# Interface variants of a minibinder against an Arthrobacter acetyltransferase

The target is an acetyltransferase (GNAT) family protein from Arthrobacter.

Target sequence: MGVRAREKFTRQIVRFAVLGREVNGFALTVDGGECVARLAMLALQPHKSSQGGGRALLADALLRASEAGYRRFELQVREGNTKAIRLYESAGLTQVGLREDHPLGGLPMLTFACCLV

Starting binder sequence: MKKFKSREEAEEFLDKLEEYYYKNGEPVKIGQYGNKVVFWDPEEDKPYLLDLETGEVTEFENLL

Here is the predicted structure of the unmutated complex.
Amino acid sequence: MGVRAREKFTRQIVRFAVLGREVNGFALTVDGGECVARLAMLALQPHKSSQGGGRALLADALLRASEAGYRRFELQVREGNTKAIRLYESAGLTQVGLREDHPLGGLPMLTFACCLV
Amino acid sequence: MKKFKSREEAEEFLDKLEEYYYKNGEPVKIGQYGNKVVFWDPEEDKPYLLDLETGEVTEFENLL
């Protein structure tokens, strides 16, 4: 068994936004290497208002990544997703690095990041 | 909206999907909260919520 297979399975943080028995959203944070936590998914149910849920999940994801010992938090977001970018900026993330082409085409991906204490 | 007829049918679906993609190194089941399972469908490239109690499947909107 190769070391790469173990690394794929060992470092995920999954958090749920819930109301009673209802799941309103979730966040998936993965190990990006070099003490970087990468937010791979941040998602809400489509019938839910997004203003509070997305912010709460993001704040929780940042806290859990810091508690897990990560030094940096990163995500990628499509250029032009202005609402999401405003959310990330309000949480203290800033655009870093060069824009990258999306592997499936379309608008470029922007990398946003912040340091964790 | 998809709907499974029983918990057993839904669990069998998840097991088959996970087995198919596991050998390609692509995890499908993201997490579970009570009877709610979040899974990712690699062919549709989107996450879904499966309610094991009702058999209902709903989708999420990704914010990234």

All structures and binding changes described here are computed predictions, not measurements.

## The binder's C-terminal tail and strand 4

The first variant adds Gly25Trp, Lys36Val and Leu63Ala to the starting design, the initial parent, and is predicted to impair binding. In the parent, loop residue Gly25 grazes target Lys8, while Lys36 in strand 2 lies against target Val23 and hydrogen-bonds to the Arg21 backbone. Leu63, in the tail, rests on target Leu42 and Leu44. The variant cannot be placed reliably on the target, and the edits' individual effects are unresolved.

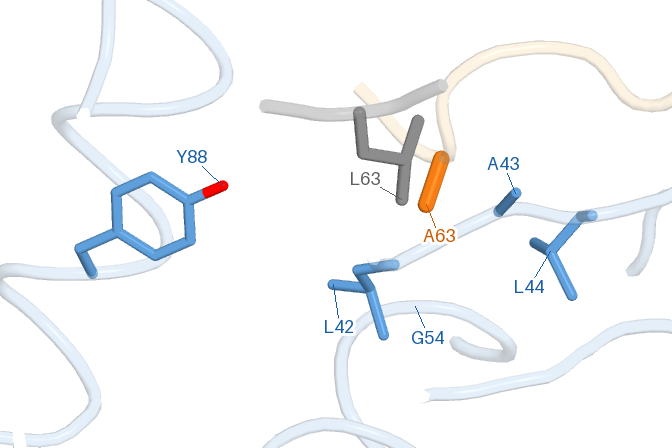
Leu63Ala, with the old side chain in gray, the new one in orange, and target residues including Leu42, Leu44 and Tyr88 in blue. These views use one predicted model apiece and draw its polar contacts as dashes; the text follows the consensus of the predictions, so the two can differ.

Leu63Phe alone leaves predicted binding about the same and is not retained. Phenylalanine preserves the contacts with target Leu42, Leu44 and Tyr88 and reaches Ser49, while a hydrogen bond to Asn81 disappears. Either large hydrophobic side chain appears to suit this leucine-lined surface.

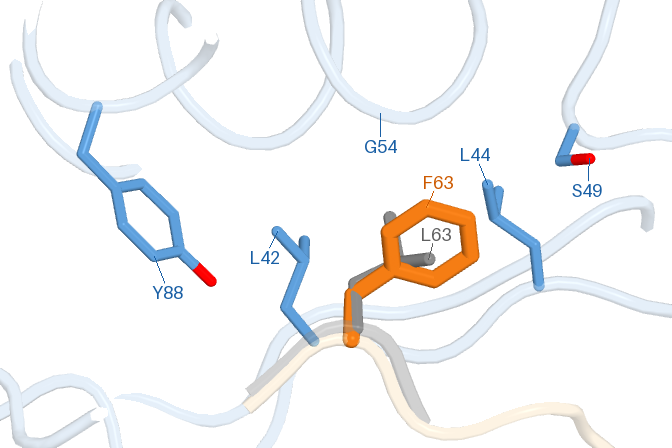
Leu63Phe beside target Leu42, Leu44, Ser49 and Tyr88.

Together, Gly31Ile, Phe60Asp and Leu64Arg are predicted to impair binding. The parent's Gly31, in strand 1, only brushes target Phe16. In the tail, Phe60 covers a target patch including Phe26, Ala43 and Leu44, and Leu64 sits among target Leu39, Met41, Leu42, Leu75 and Tyr88. Placing charges in these nonpolar sites is plausibly costly, but the variant yields no dependable structure and no single edit can be blamed.

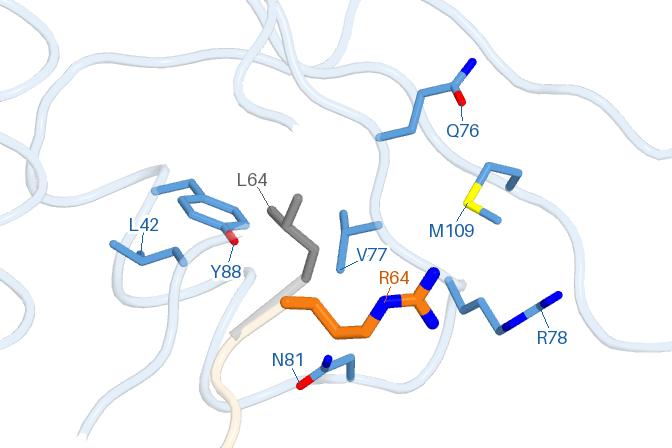
Leu64Arg with target residues including Leu42, Arg78 and Tyr88.

Glu59Asn, in strand 4, has no clear effect on predicted binding, so the parent stays. Glu59 hydrogen-bonds through its backbone to target Gln45, whereas asparagine merely skims Pro46, which suggests that the bond is dispensable.

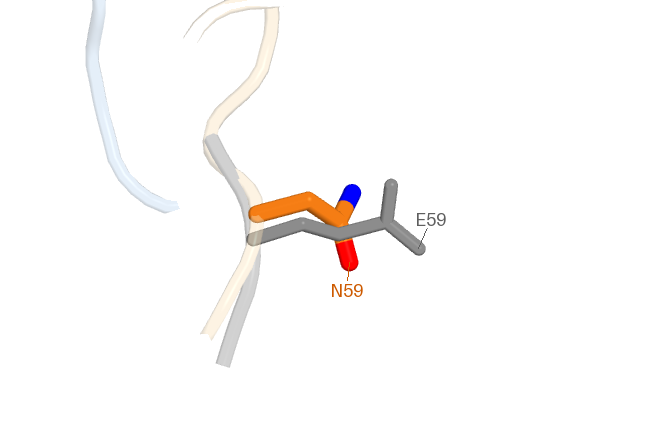
Glu59Asn, with no target residue near enough to be drawn.

With Glu61Asp, modelled binding is essentially unchanged, and glutamate remains. The shorter side chain gives up contact with target Pro46, but the main-chain hydrogen bond to Leu44, which involves no side-chain atoms, persists.

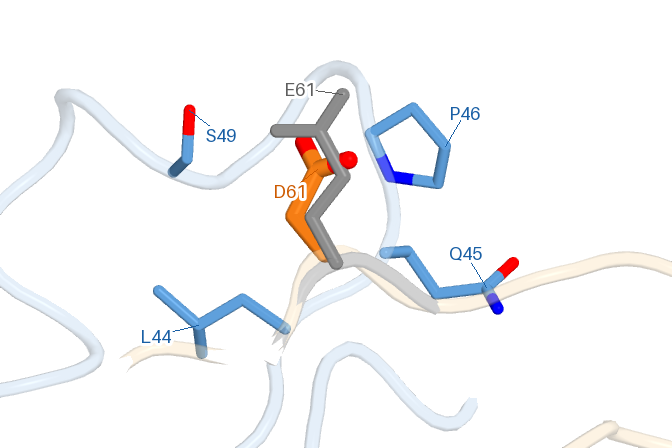
Glu61Asp alongside target Leu44, Gln45, Pro46 and Ser49.

## Strand 3 and the tail backbone

Asp45Gln, in binder strand 3, is predicted to improve binding, and this variant becomes the parent. Aspartate makes marginal contact with target Leu104, and glutamine has no consistent partner. The edit removes a negative charge, but the contacts do not explain the gain.

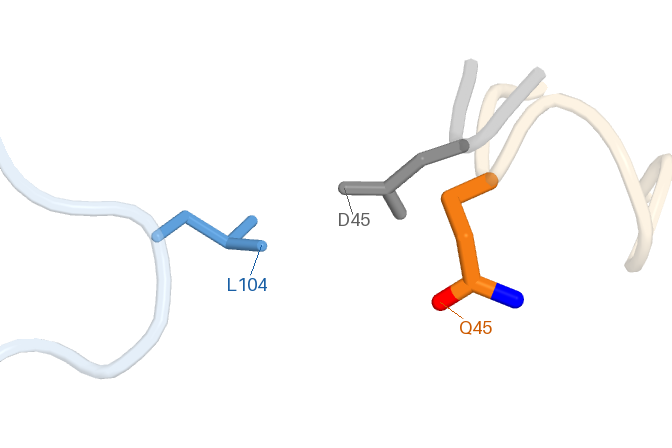
Asp45Gln near target Leu104.

Glu61Phe makes little difference to predicted binding and is not carried forward. Contact with target Pro46 is again lost and the backbone bond to Leu44 again survives, while binder Tyr33 gains a hydrogen bond to the backbone of target Gly20. Since both a small acid and an aromatic ring are tolerated, position 61 seems to contribute mainly through its backbone.

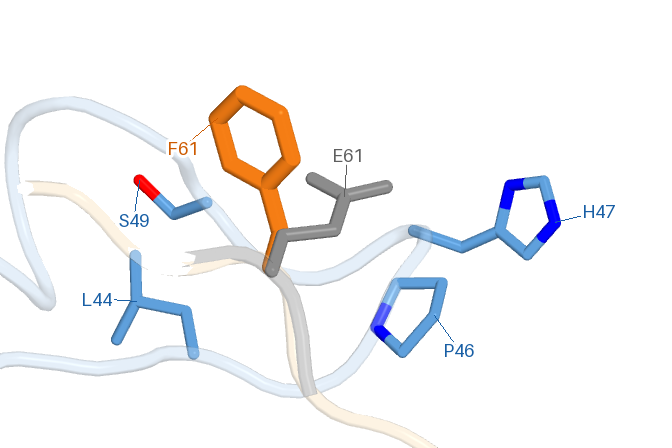
Glu61Phe alongside target Leu44, Pro46, His47 and Ser49.

## The binder's sheet and adjoining loops

Val28Pro, in the loop before strand 1, is predicted to improve binding greatly and gives the next parent. Valine has no stable target contact, and proline only grazes target Gln12 and Val30. The binder shifts, however: its Ile30 leaves target Val14, Phe26 and Met41, its Val38 picks up Val14 and Met41, and its Lys36 reaches Phe16. Proline restricts the backbone, so it may act by changing how the sheet meets this hydrophobic face.

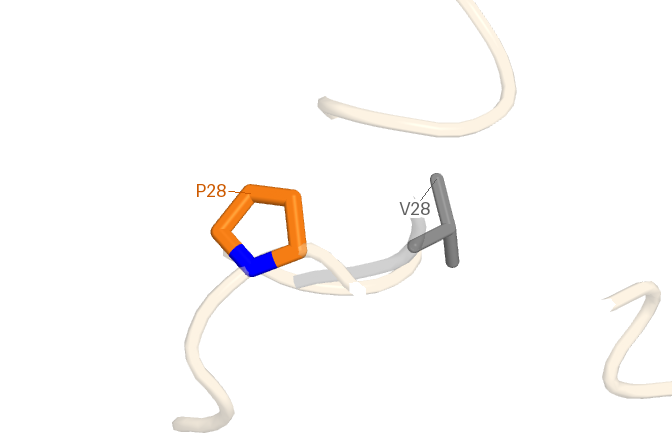
Val28Pro, with the old binder laid onto the new pose and no target residue close enough to be drawn.

Gly31Ala is predicted to impair binding and is set aside. Glycine lightly touches target Phe9, Val14 and Leu28. Alanine settles against Val14 while binder Val38 loses its contact with that residue, and binder Glu61 gains a hydrogen bond to target Ser49. The methyl group may displace a useful contact without covering enough surface to compensate.

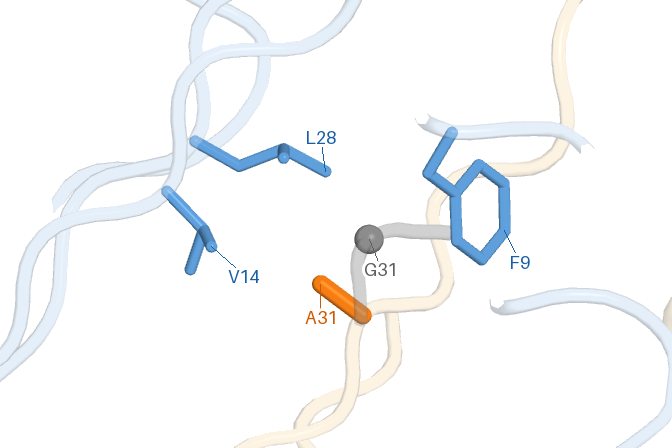
Gly31Ala facing target Phe9, Val14 and Leu28.

For Phe60Leu, predicted binding stays roughly level, and the parent is unchanged. Leucine keeps target Ala43, Leu44 and Gln45 but no longer reaches Val23 through Phe26. As the binder moves, its Tyr22 and Pro27 meet target Phe9 and its Lys29 meets Leu28, while its Lys36 and Val38 lose contacts on the target's Val14 and Phe16 patch. These changes may cancel out.

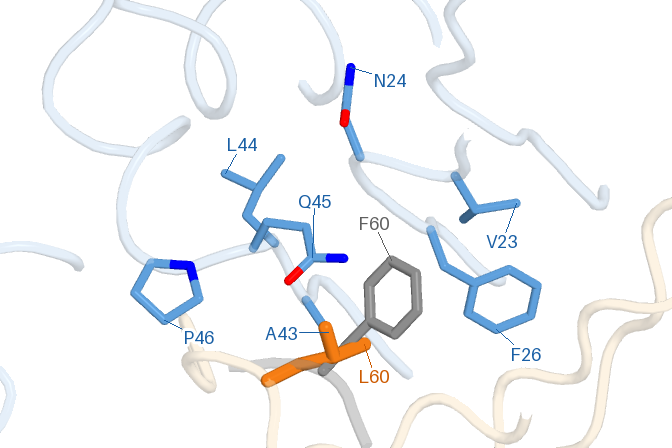
Phe60Leu with target residues including Phe26, Ala43, Leu44 and Gln45.

Combining Gly31Tyr, Phe60Leu and Leu63Phe is predicted to improve binding, and all three edits enter the parent. Tyr31 hydrogen-bonds to target Gln12 and spreads over Val14, Phe16, Phe26 and Leu28. Leu60 again covers less than phenylalanine, while Phe63 extends to target Ser49 and the helix bearing Lys83, Ala84 and Leu87. In the shifted pose, binder Lys29 gains target Met41 and binder Tyr33 gains Val18 and Val23, while the losses include a salt bridge from binder Asp15 to target Arg4. Both tail edits are about neutral when tried singly, which points toward Tyr31, although the three may act together.

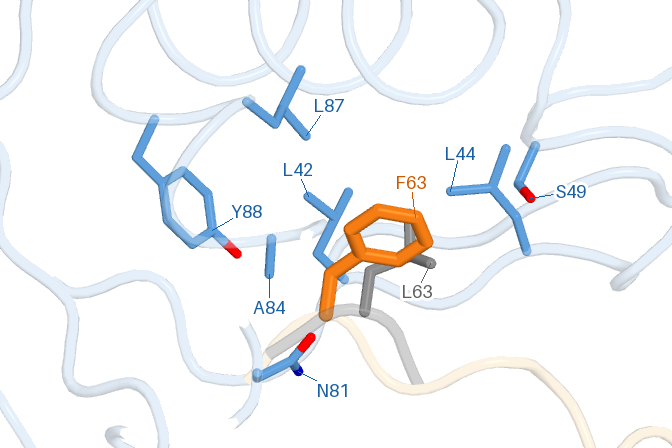
Leu63Phe among target residues including Leu42, Leu44, Ala84, Leu87 and Tyr88.

Tyr31Asp is predicted to impair binding severely, so tyrosine stays. Aspartate forms salt bridges with target Arg6 and Arg15 but abandons Gln12 and the hydrophobic patch. Binder Leu49 also moves from target Val23 to Gln45, and binder Leu64 loses Leu75. The new charge pairs apparently cannot replace an aromatic ring lying across nonpolar side chains.

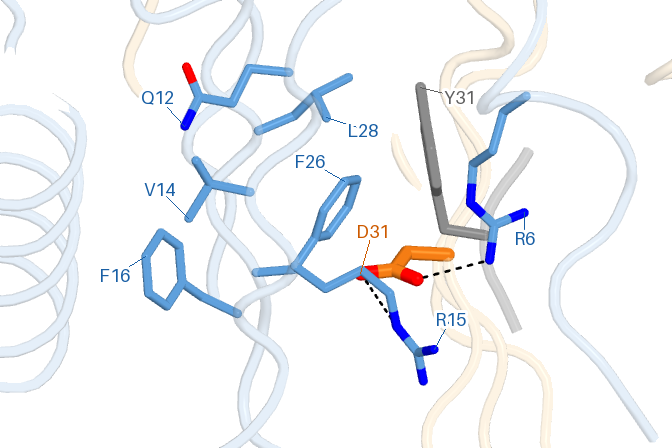
Tyr31Asp with target residues including Arg6, Gln12, Arg15, Phe16 and Phe26.

A large impairment of binding is predicted for Trp40Val, in strand 2, and the edit is dropped. Both side chains touch target Met41, but with valine, binder Lys29 loses Met41 and binder Tyr31 loses its hydrogen bond and packing with Gln12. The bulky indole may therefore support the arrangement of the surrounding interface.

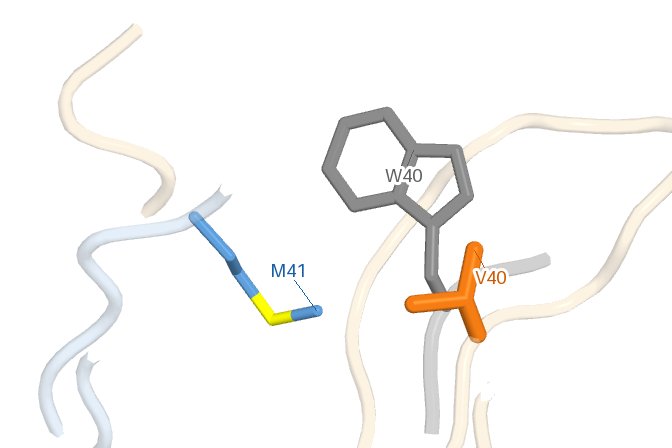
Trp40Val against target Met41.

## The interface rim and the tip of the tail

The binder edit Gln45Glu leaves predicted binding much as it is and is not adopted. Glutamate forms a salt bridge with target Arg78, where glutamine has no lasting contact. At the rim, competition from water may leave such a pair with little net benefit.

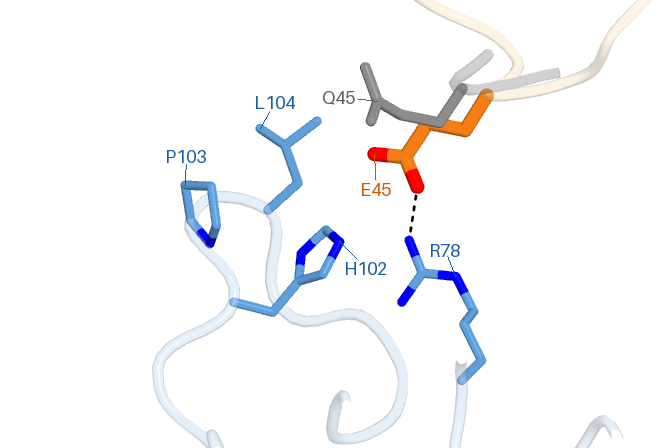
Gln45Glu near target Arg78, His102, Pro103 and Leu104.

The variant carrying Gln32Trp, Glu61Trp and Leu64His is predicted to impair binding sharply and is discarded. Position 32, in strand 1, trades a faint contact with target Phe16 for one with Met1. Trp61 keeps the backbone bond to target Leu44 but loses the Ser49 hydrogen bond and Lys83 salt bridge. His64 keeps its backbone bond to target Arg78, yet leaves Leu39, Ala40, Met41 and Leu75 for Gln76. Binder Lys29 and Tyr31 also lose contacts. Vacating the hydrophobic pocket at the tail's tip is a plausible cause, though no variant isolates it.

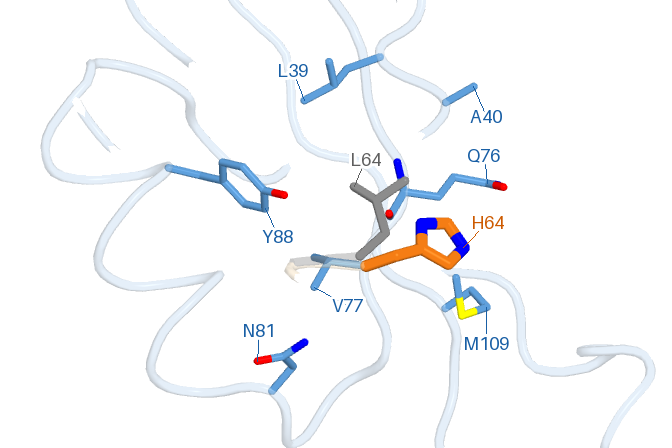
Leu64His with target residues including Leu39, Ala40, Gln76 and Tyr88.

Pro28Ala produces no appreciable change in predicted binding, and proline is kept. Proline has no persistent contact in this parent, whereas alanine touches target Ala5, and binder Gln45 gains target Pro103. Proline's rigidity thus seems unnecessary here. The earlier gain may owe something to removing valine, or the loop may matter less once Tyr31 is present.

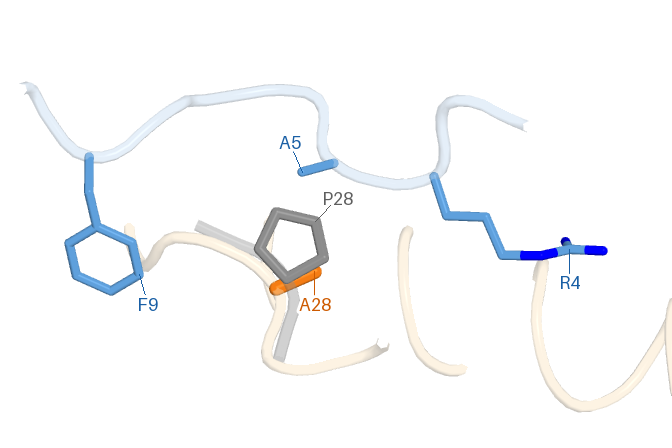
Pro28Ala near target Arg4, Ala5 and Phe9.

## The interface as a whole

The best design carries Val28Pro, Gly31Tyr, Asp45Gln, Phe60Leu and Leu63Phe, and is predicted to bind far better than the start, with a confidently modelled interface.

Final binder sequence: MKKFKSREEAEEFLDKLEEYYYKNGEPPKIYQYGNKVVFWDPEEQKPYLLDLETGEVTELENFL

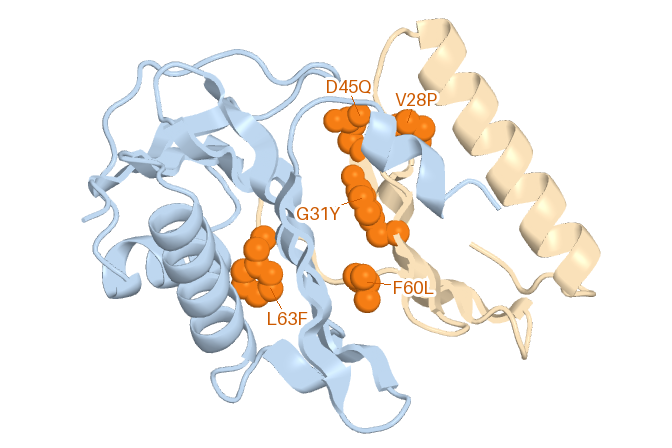
The final complex, with the target in pale blue, the binder in pale orange and side chains that differ from the start as orange spheres.

The predictions favor a binder sheet that covers the target's hydrophobic strands. Binder position 31 does best with tyrosine, which spans target Val14, Phe16, Phe26 and Leu28 and hydrogen-bonds to Gln12, and position 40 with a bulky tryptophan over target Met41. Binder Tyr33, Val38 and Leu49 extend this nonpolar face and Glu53 pairs with target Arg21, though none of these is varied. Proline or alanine suits binder position 28, and glutamine or glutamate suits position 45.

In the tail, the favored designs make backbone hydrogen bonds to target Leu42, Leu44 and Arg78, with leucine or phenylalanine at binder positions 60 and 63 and leucine at 64. Positions 59 and 61 tolerate the single edits tried. The predictions argue against alanine or aspartate at 31 and valine at 40 and, from combined edits only, against charged or polar side chains at 60 and 64. They give no support to trading hydrophobic coverage for salt bridges.